The starting design was a 116-residue nanobody (VHH) set against a probable isochorismatase from Nocardia. Every structure and outcome described here was computed, and none was measured.

Target sequence: MTEFPSPSVSKAPRRVCLDAERAGLMVIDVQNGFVNSSSALVVPPIVDLVERWTTNNRPVLMSRYRNYSGSPYERLLGWRELHRAPDIDIIDALVGFLDHPMTTVIDKTGYTALTVEAVEHWHGAGVTDLILCGIATDGCVFKTALDVFEAGFTPWVVVDAVASNTTRHRAQEIHESALLLLARLIGADQLILAADIISALIR

Starting nanobody: EVQLVESGGGLVQAGGSLRLSCAASGSFSSIDKEGWYRQAPGKQRVVVASINSKGRKFYSNSVKGRFTISRDNAKNTVYLQMNSLKPEDTAVYYCWLRAKNNRDYWGQGTQVTVSS

Computed backbone of the complex, before any changes:
């Protein structure tokens, strides 16, 4: 499935090339309580990216959302999930990477994974490019991509490694709508396939 | 400021054993992770083993089952027991420490040479 809507007869080169040497991988909220039938399909490509990043000694940051009593999610959305284990835990398929020295786990209570701690981490590591995967395209991934853009990093959203987990609408339609908005807000060229990330890493 | 000093390197025949030590000194903030990296001639520095503040251990696939990392908190020292050494293990071994403020500290390195 191509990520570029309605490509012309010839595809123009990207305005900015991925700088794999200075790229960090952000794995956003791939937690037991967020993985469902709609989002589970992105788990294998996320695991592959993490394996390749850690094997090549490149930095990986995994965010972990935790809800709390009286949060805006409870007050405004009526949503009371993700308070405790096992729902807040990072999924079993990723557990073997949590102790890798290139992996950092951050906790958060809001949408963005680009917290003050994350910004300091990426600056300290000399990272310029942030590769975004995880859950949900229309939520935490979306907000994080905008924050990455505004913070002066180069965002790369991996379209076949992000998914919506909504149950109120058709998840694929919400995912595609979120990608359309991201293309408008951060640039269509910043929507990228996992295969293209892997090709840039190997070079 | 933290200083890391490696010791225990040297020349050993294939199948032999060495034990590396890394003593940490200086002003300590909370430690996040500690471990060992190695760099073979012409290669990038790569992880060998690490241990986090909760005692969870990581080993690269090339050393799993042969190397053991351990920590002596009373001595602020991390050890790497290297058994069944192979010529492919020949490298400069670097002690590494990550503080919780995300700062990394490196030792100067110790040479390990495994002859066939």

Residues are numbered sequentially along each chain, not by an antibody scheme, and all mutations were in the binder. The nanobody sat on the target's Asp99, His100 and Pro101, where a helix runs into a loop. From CDR1, Lys33 hydrogen-bonded to the target backbone at His100 and Thr103. From CDR2, Arg56 formed a salt bridge with Asp99, while Phe58 lay across Asp99, His100 and Pro101. The binder's Val47, Ser50 and Trp96 also gathered around that proline.

The first mutant combined Lys33Val with Arg56Lys, changing both the lysine on the target backbone and the arginine paired with target Asp99. It came out far behind the starting design in the prediction and could not be placed reliably. Valine cannot donate side-chain hydrogen bonds, a plausible cause, although lysine may also have been a poor substitute for Arg56.

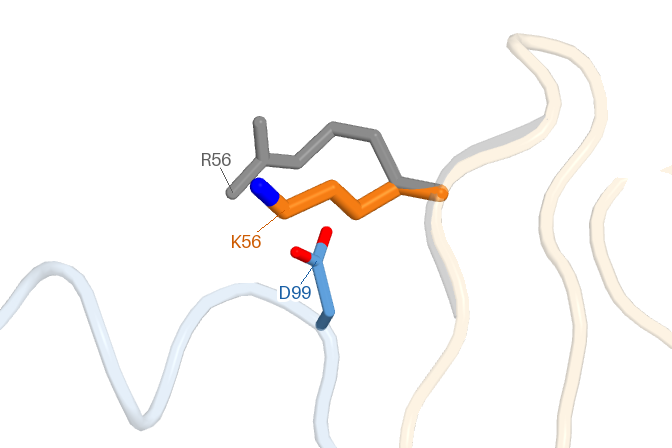
Arg56Lys near target Asp99, overlaid on the earlier pose, with the old side chain gray, the new one orange and the target blue. These views use one predicted model apiece and draw its polar contacts as dashes; the text counts only contacts that most of the models share.

Ser50Asp and Phe58Tyr altered two residues resting on target Pro101. The pair was predicted to impair binding severely, and no dependable pose emerged. A carboxylate beside the nonpolar proline ring may have been costly to strip of water, but the two effects were not separated.

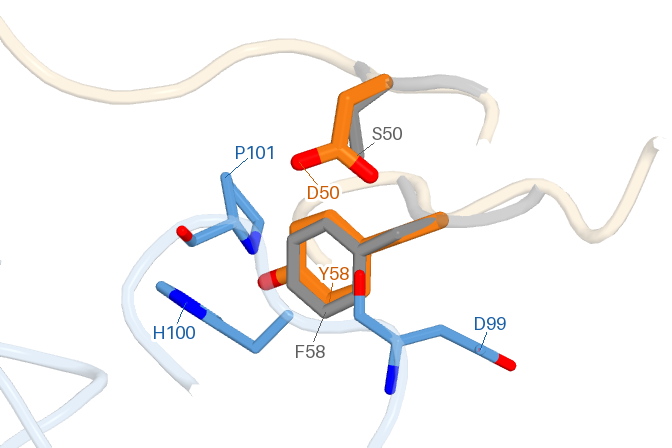
Ser50Asp and Phe58Tyr on the earlier pose, with target Asp99, His100 and Pro101.

Ser50Pro changed the same serine, while Arg98Leu replaced a CDR3 arginine that only grazed target Pro101. This mutant was expected to reduce affinity sharply, and its placement was uncertain. Proline lacks a backbone NH and could have distorted the strand leading into CDR2.

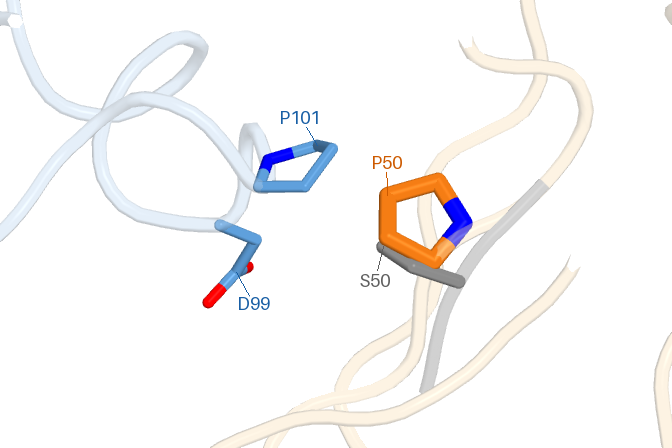
Ser50Pro on the earlier pose, with target Asp99 and Pro101.

Lys33Arg lengthened the side chain bonded to the target backbone, and Asn102Arg replaced a CDR3 residue just within reach of target His121. The mutant came out about level in the prediction and was not kept. Arg33 bonded to the backbone of target Pro101 and Thr103, while Arg102 bonded to His121 and touched Gly124. Arginine apparently could serve as the donor at position 33 in this setting.

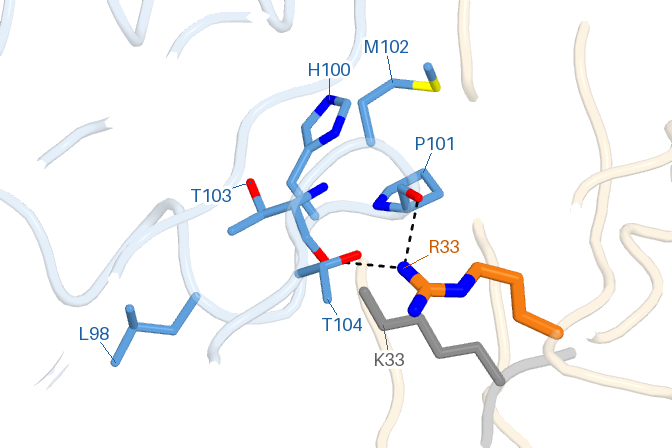
Lys33Arg beside target Leu98 and His100 through Thr104.

Asn52Leu and Arg56Gln changed two neighbors of target Asp99, one a marginal contact and the other its salt-bridge partner. Predicted binding was greatly impaired, with no convincing pose. Losing a positive charge while gaining a nonpolar group probably left the aspartate poorly matched.

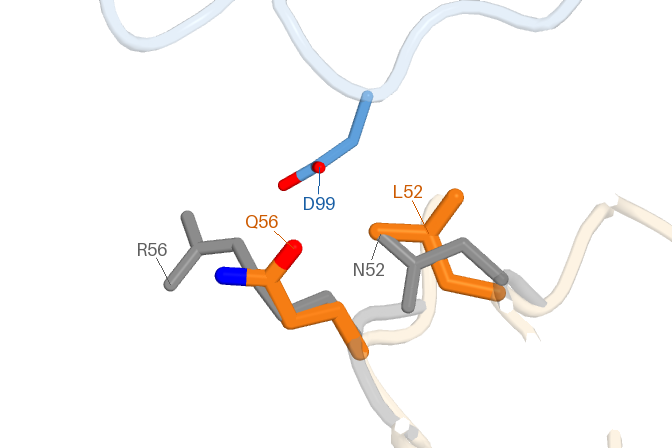
Asn52Leu and Arg56Gln on the earlier pose, with target Asp99.

Lys33Ile and Arg56Leu put hydrocarbon side chains in place of the partners of the target backbone and Asp99. The prediction left this mutant far behind, without a settled orientation. Neither new side chain can form hydrogen bonds, which likely cost the interface two polar anchors.

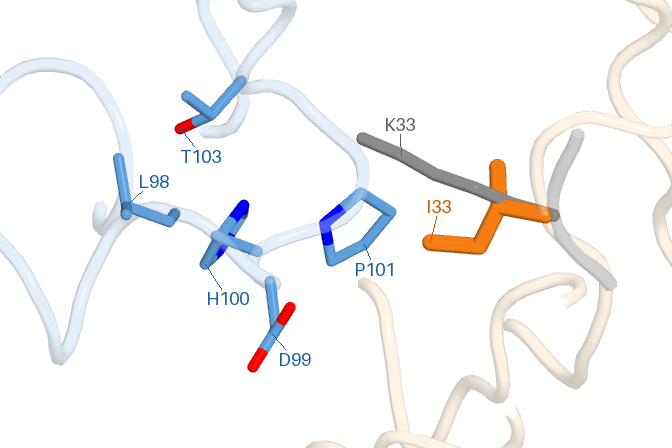
Lys33Ile on the earlier pose, with target Leu98 through Pro101 and Thr103.

Ser50Phe and Phe58Tyr enlarged two side chains touching target Pro101. A large reduction in affinity was expected, and no reliable complex formed in the model. A phenyl ring may have been too bulky for the serine's space.

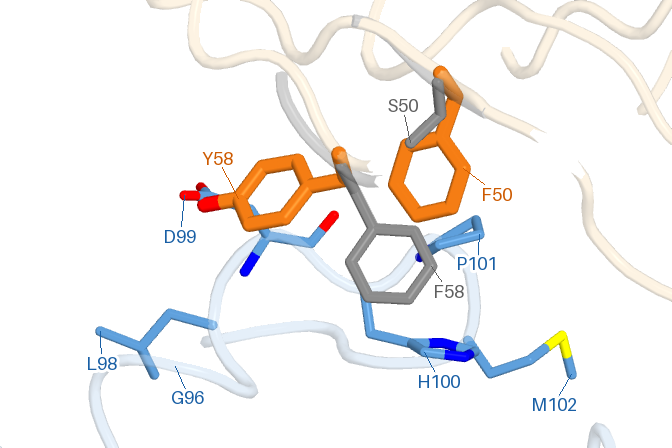
Ser50Phe and Phe58Tyr on the earlier pose, with target Gly96 and Leu98 through Met102.

Asn52Ser shortened the residue that skimmed target Asp99, and Phe58Tyr added a hydroxyl to the ring over Asp99, His100 and Pro101. This mutant came out far ahead in the prediction and became the running best. The nanobody shifted, bringing Ser52 against Asp99 while Tyr58 stayed on His100 and Pro101. Binder Lys33 gained contact with Asp99 and a hydrogen bond to the backbone of target Leu98, and binder Arg98 bonded to target Thr104. The smaller serine may have allowed a closer fit, although neither mutation was tested alone. Since tyrosine was accommodated here, the earlier Phe58Tyr mutants probably suffered from their changes at position 50.

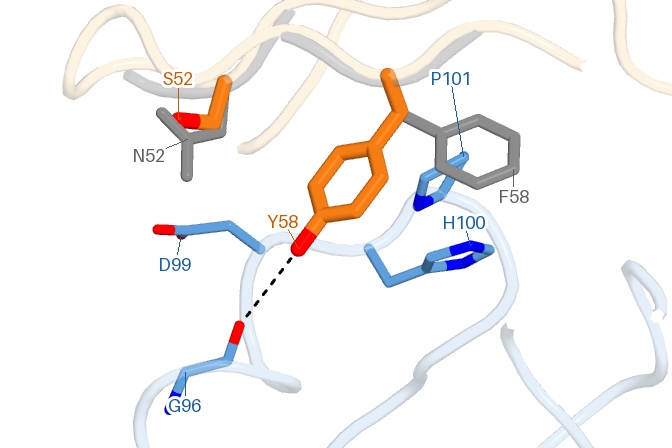
Asn52Ser and Phe58Tyr near target Asp99, His100 and Pro101, with the old binder laid onto the new pose.

On this new background, Ser52Asn restored asparagine beside target Asp99, and Tyr58Val removed the ring covering His100 and Pro101. Together they were predicted to impair binding markedly. Yet Asn52 hydrogen-bonded to Asp99, Val58 still touched the loop, and the framework gained contacts with target Asn57 and Met102. These contacts do not explain the loss, though valine offers less packing surface than an aromatic ring.

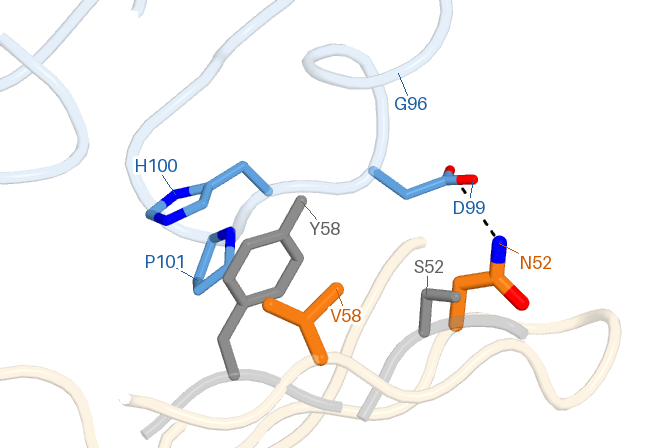
Ser52Asn and Tyr58Val with target Gly96, Asp99, His100 and Pro101.

Lys33Met removed the amine bonded to the backbone of target Leu98, His100 and Thr103, while Tyr58Gln replaced the ring on His100 and Pro101. The mutant fell far behind in the prediction and had no trustworthy pose. Methionine approximates lysine's shape without its hydrogen bonding, and glutamine lacks a broad aromatic face, so either could have been responsible.

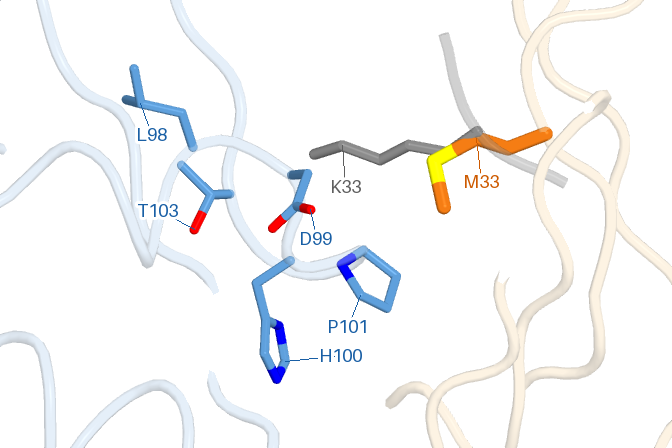
Lys33Met with target Leu98 through Pro101 and Thr103.

Ser50Gly deleted a side chain touching target Pro101, and Arg98Tyr replaced the hydrogen-bond partner of target Thr104. Expected affinity was much reduced, and the docking was uncertain. Glycine may have loosened the fit around the proline, or the stiffer tyrosine may have missed the threonine.

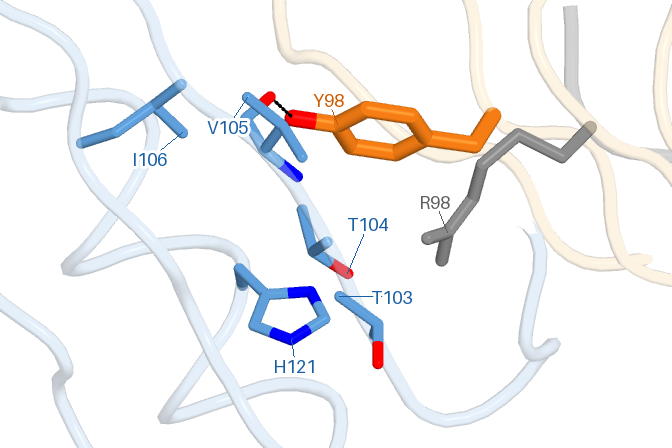
Arg98Tyr with target Thr103 through Ile106 and His121.

Lys54Arg changed a CDR2 residue that scarcely reached target Asp99, while Arg56Val shortened one lying against it. The pair was predicted to improve binding and was carried forward as the running best. Arg54 formed a salt bridge with Asp99, and Val56 kept the packing contact. Binder Ser52 also gained a hydrogen bond to Asp99, and Tyr58 one to target Asn57. In the shifted pose Arg56 had only been packing, so position 54 was probably the better place for an arginine.

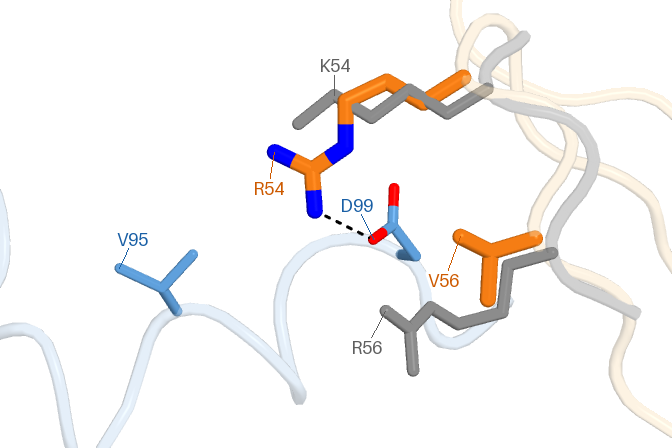
Lys54Arg and Arg56Val with target Val95 and Asp99.

Ser53Gly in CDR2 and Ala99Leu in CDR3 changed residues with no persistent target contact. The mutant came out far behind the running best in the prediction. Neither new residue engaged the target, but the bonds from Ser52 to target Asp99 and from Tyr58 to target Asn57 disappeared. Tyr58 bonded to target His100 instead, and binder Tyr37 met target Met102. An indirect effect through loop shape seems likely.

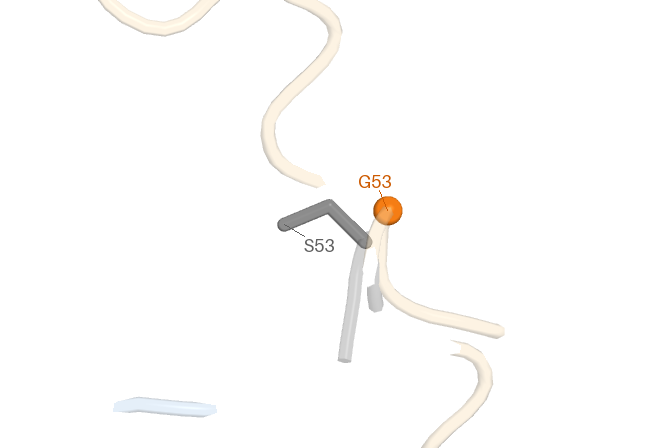
Ser53Gly, with no target residue near enough to draw.

Lys33Arg again changed the donor to the target backbone, now alongside Asn102His. In the running best, Asn102 touched target Thr104 and hydrogen-bonded to Glu117 and the Val105 backbone. The pair was expected to reduce affinity greatly, and no clear pose was found. Histidine may have broken the asparagine's network, or Arg33, tolerated on the starting design, may not have fitted the shifted interface.

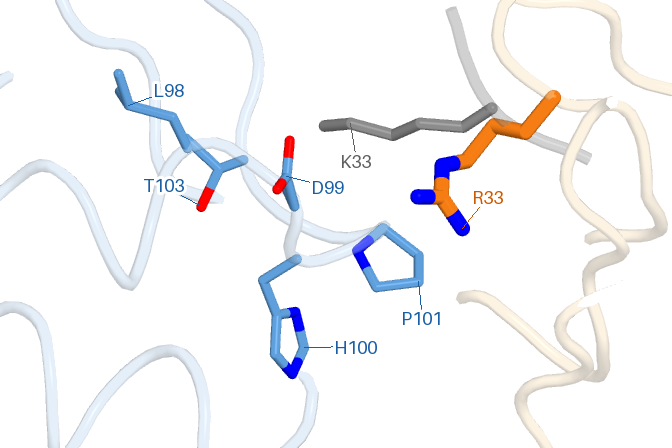
Lys33Arg with target Leu98 through Pro101 and Thr103.

Ser29Gly and Ser53Gly removed two serines that made no lasting contact with the target. Predicted binding was essentially unchanged, and the running best stood. Neither glycine engaged the target. This tolerance pointed to Ala99Leu as the likelier problem in the earlier Ser53Gly mutant.

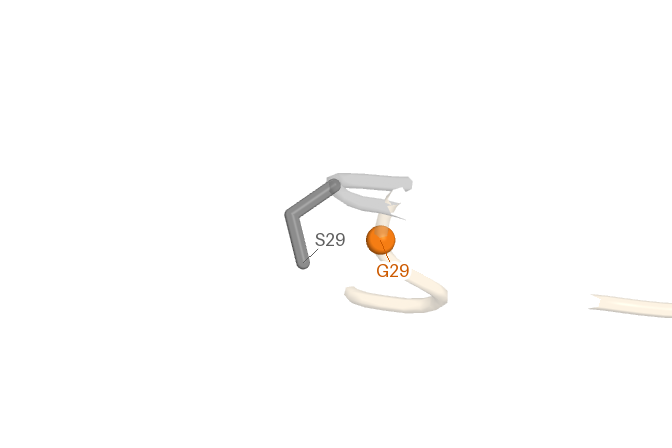
Ser29Gly, with no target residue close enough to show.

Ala99Leu and Arg103Lys changed two CDR3 residues, neither in steady contact with the target. The prediction put the mutant far behind, with no reliable placement. Direct contacts offer no explanation, but both mutants carrying Ala99Leu fared poorly, suggesting that bulk there disturbed CDR3.

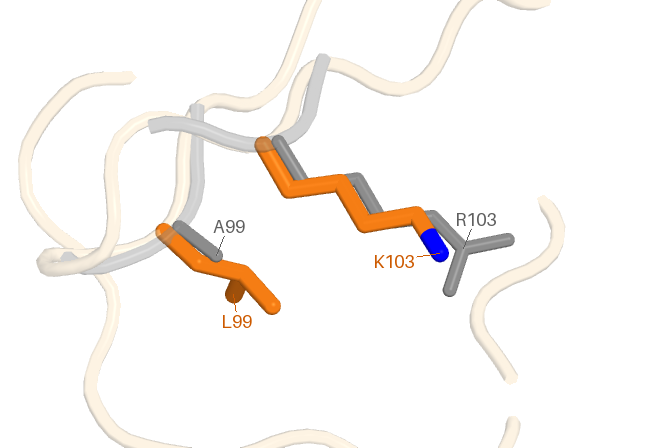
Ala99Leu and Arg103Lys on the earlier pose, with no target residue near enough to draw.

Arg54Lys and Arg98His replaced the arginines bonded to target Asp99 and Thr104, respectively. Binding was predicted to be strongly impaired, and the pose was unresolved. Lysine at position 54 had hardly reached the aspartate before, and histidine is shorter than arginine, so both links may have been lost.

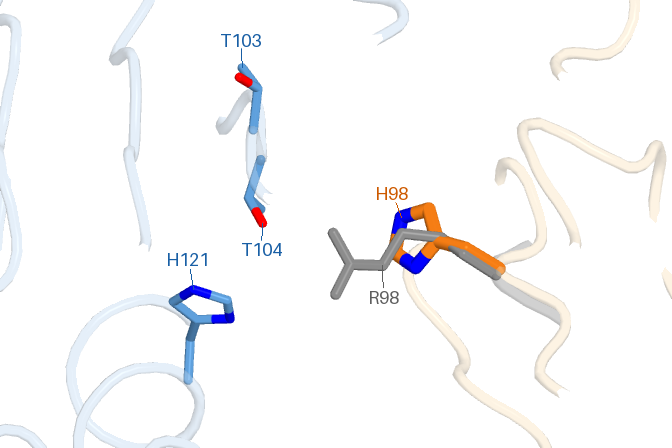
Arg98His with target Thr103, Thr104 and His121.

Val56Arg returned arginine to a position against target Asp99, and Lys57Ile changed a residue with no regular target contact. Expected affinity stayed about the same, and neither mutation was kept. Arg56 lay against Asp99 as valine had, while Ile57 stayed out of the interface. This suggested that the earlier gain owed more to Lys54Arg than to Arg56Val.

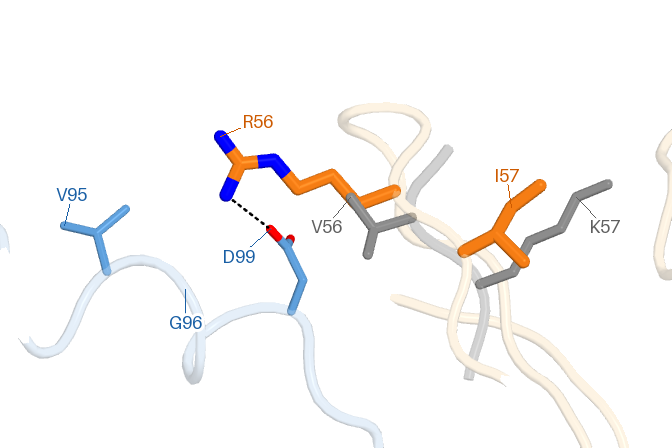
Val56Arg and Lys57Ile with target Val95, Gly96 and Asp99.

The best design overall carried Asn52Ser, Lys54Arg, Arg56Val and Phe58Tyr. It came out far ahead of the start in the prediction, with a confidently modelled interface.

Final sequence: EVQLVESGGGLVQAGGSLRLSCAASGSFSSIDKEGWYRQAPGKQRVVVASISSRGVKYYSNSVKGRFTISRDNAKNTVYLQMNSLKPEDTAVYYCWLRAKNNRDYWGQGTQVTVSS

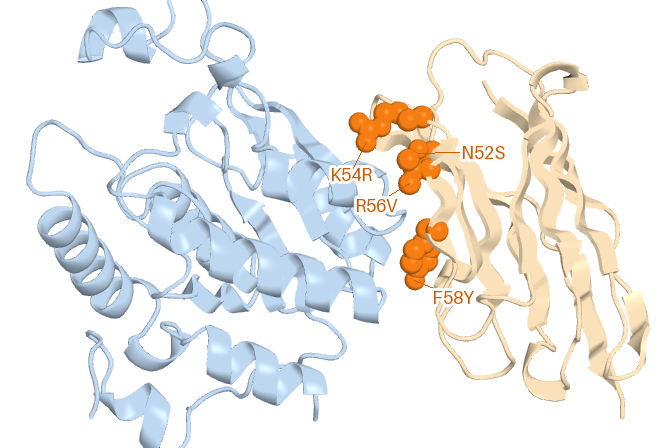
The final complex, with the target pale blue, the binder pale orange and the side chains that differ from the start as orange spheres.

Against this target, the predictions favor a binder that surrounds Asp99 and covers the adjoining loop. The aspartate was best served by a small hydrogen-bonding serine at binder position 52 and an arginine at 54, with either valine or arginine packing from 56. Target His100 and Pro101 suited an aromatic ring at 58, where tyrosine could also bond to target Asn57, while binder Val47, Ser50 and Trp96 enclosed the proline. The other favored anchors were polar: Lys33 for the target backbone, Arg98 for target Thr104, and Asn102 for target Val105 and Glu117.

The predictions argue against nonpolar residues at binder position 33, replacing Ser50 or Arg98, losing the ring at 58, and adding bulk at 99, even though that position made no steady contact. Because the mutations came in pairs, each of these single-position preferences remains an inference.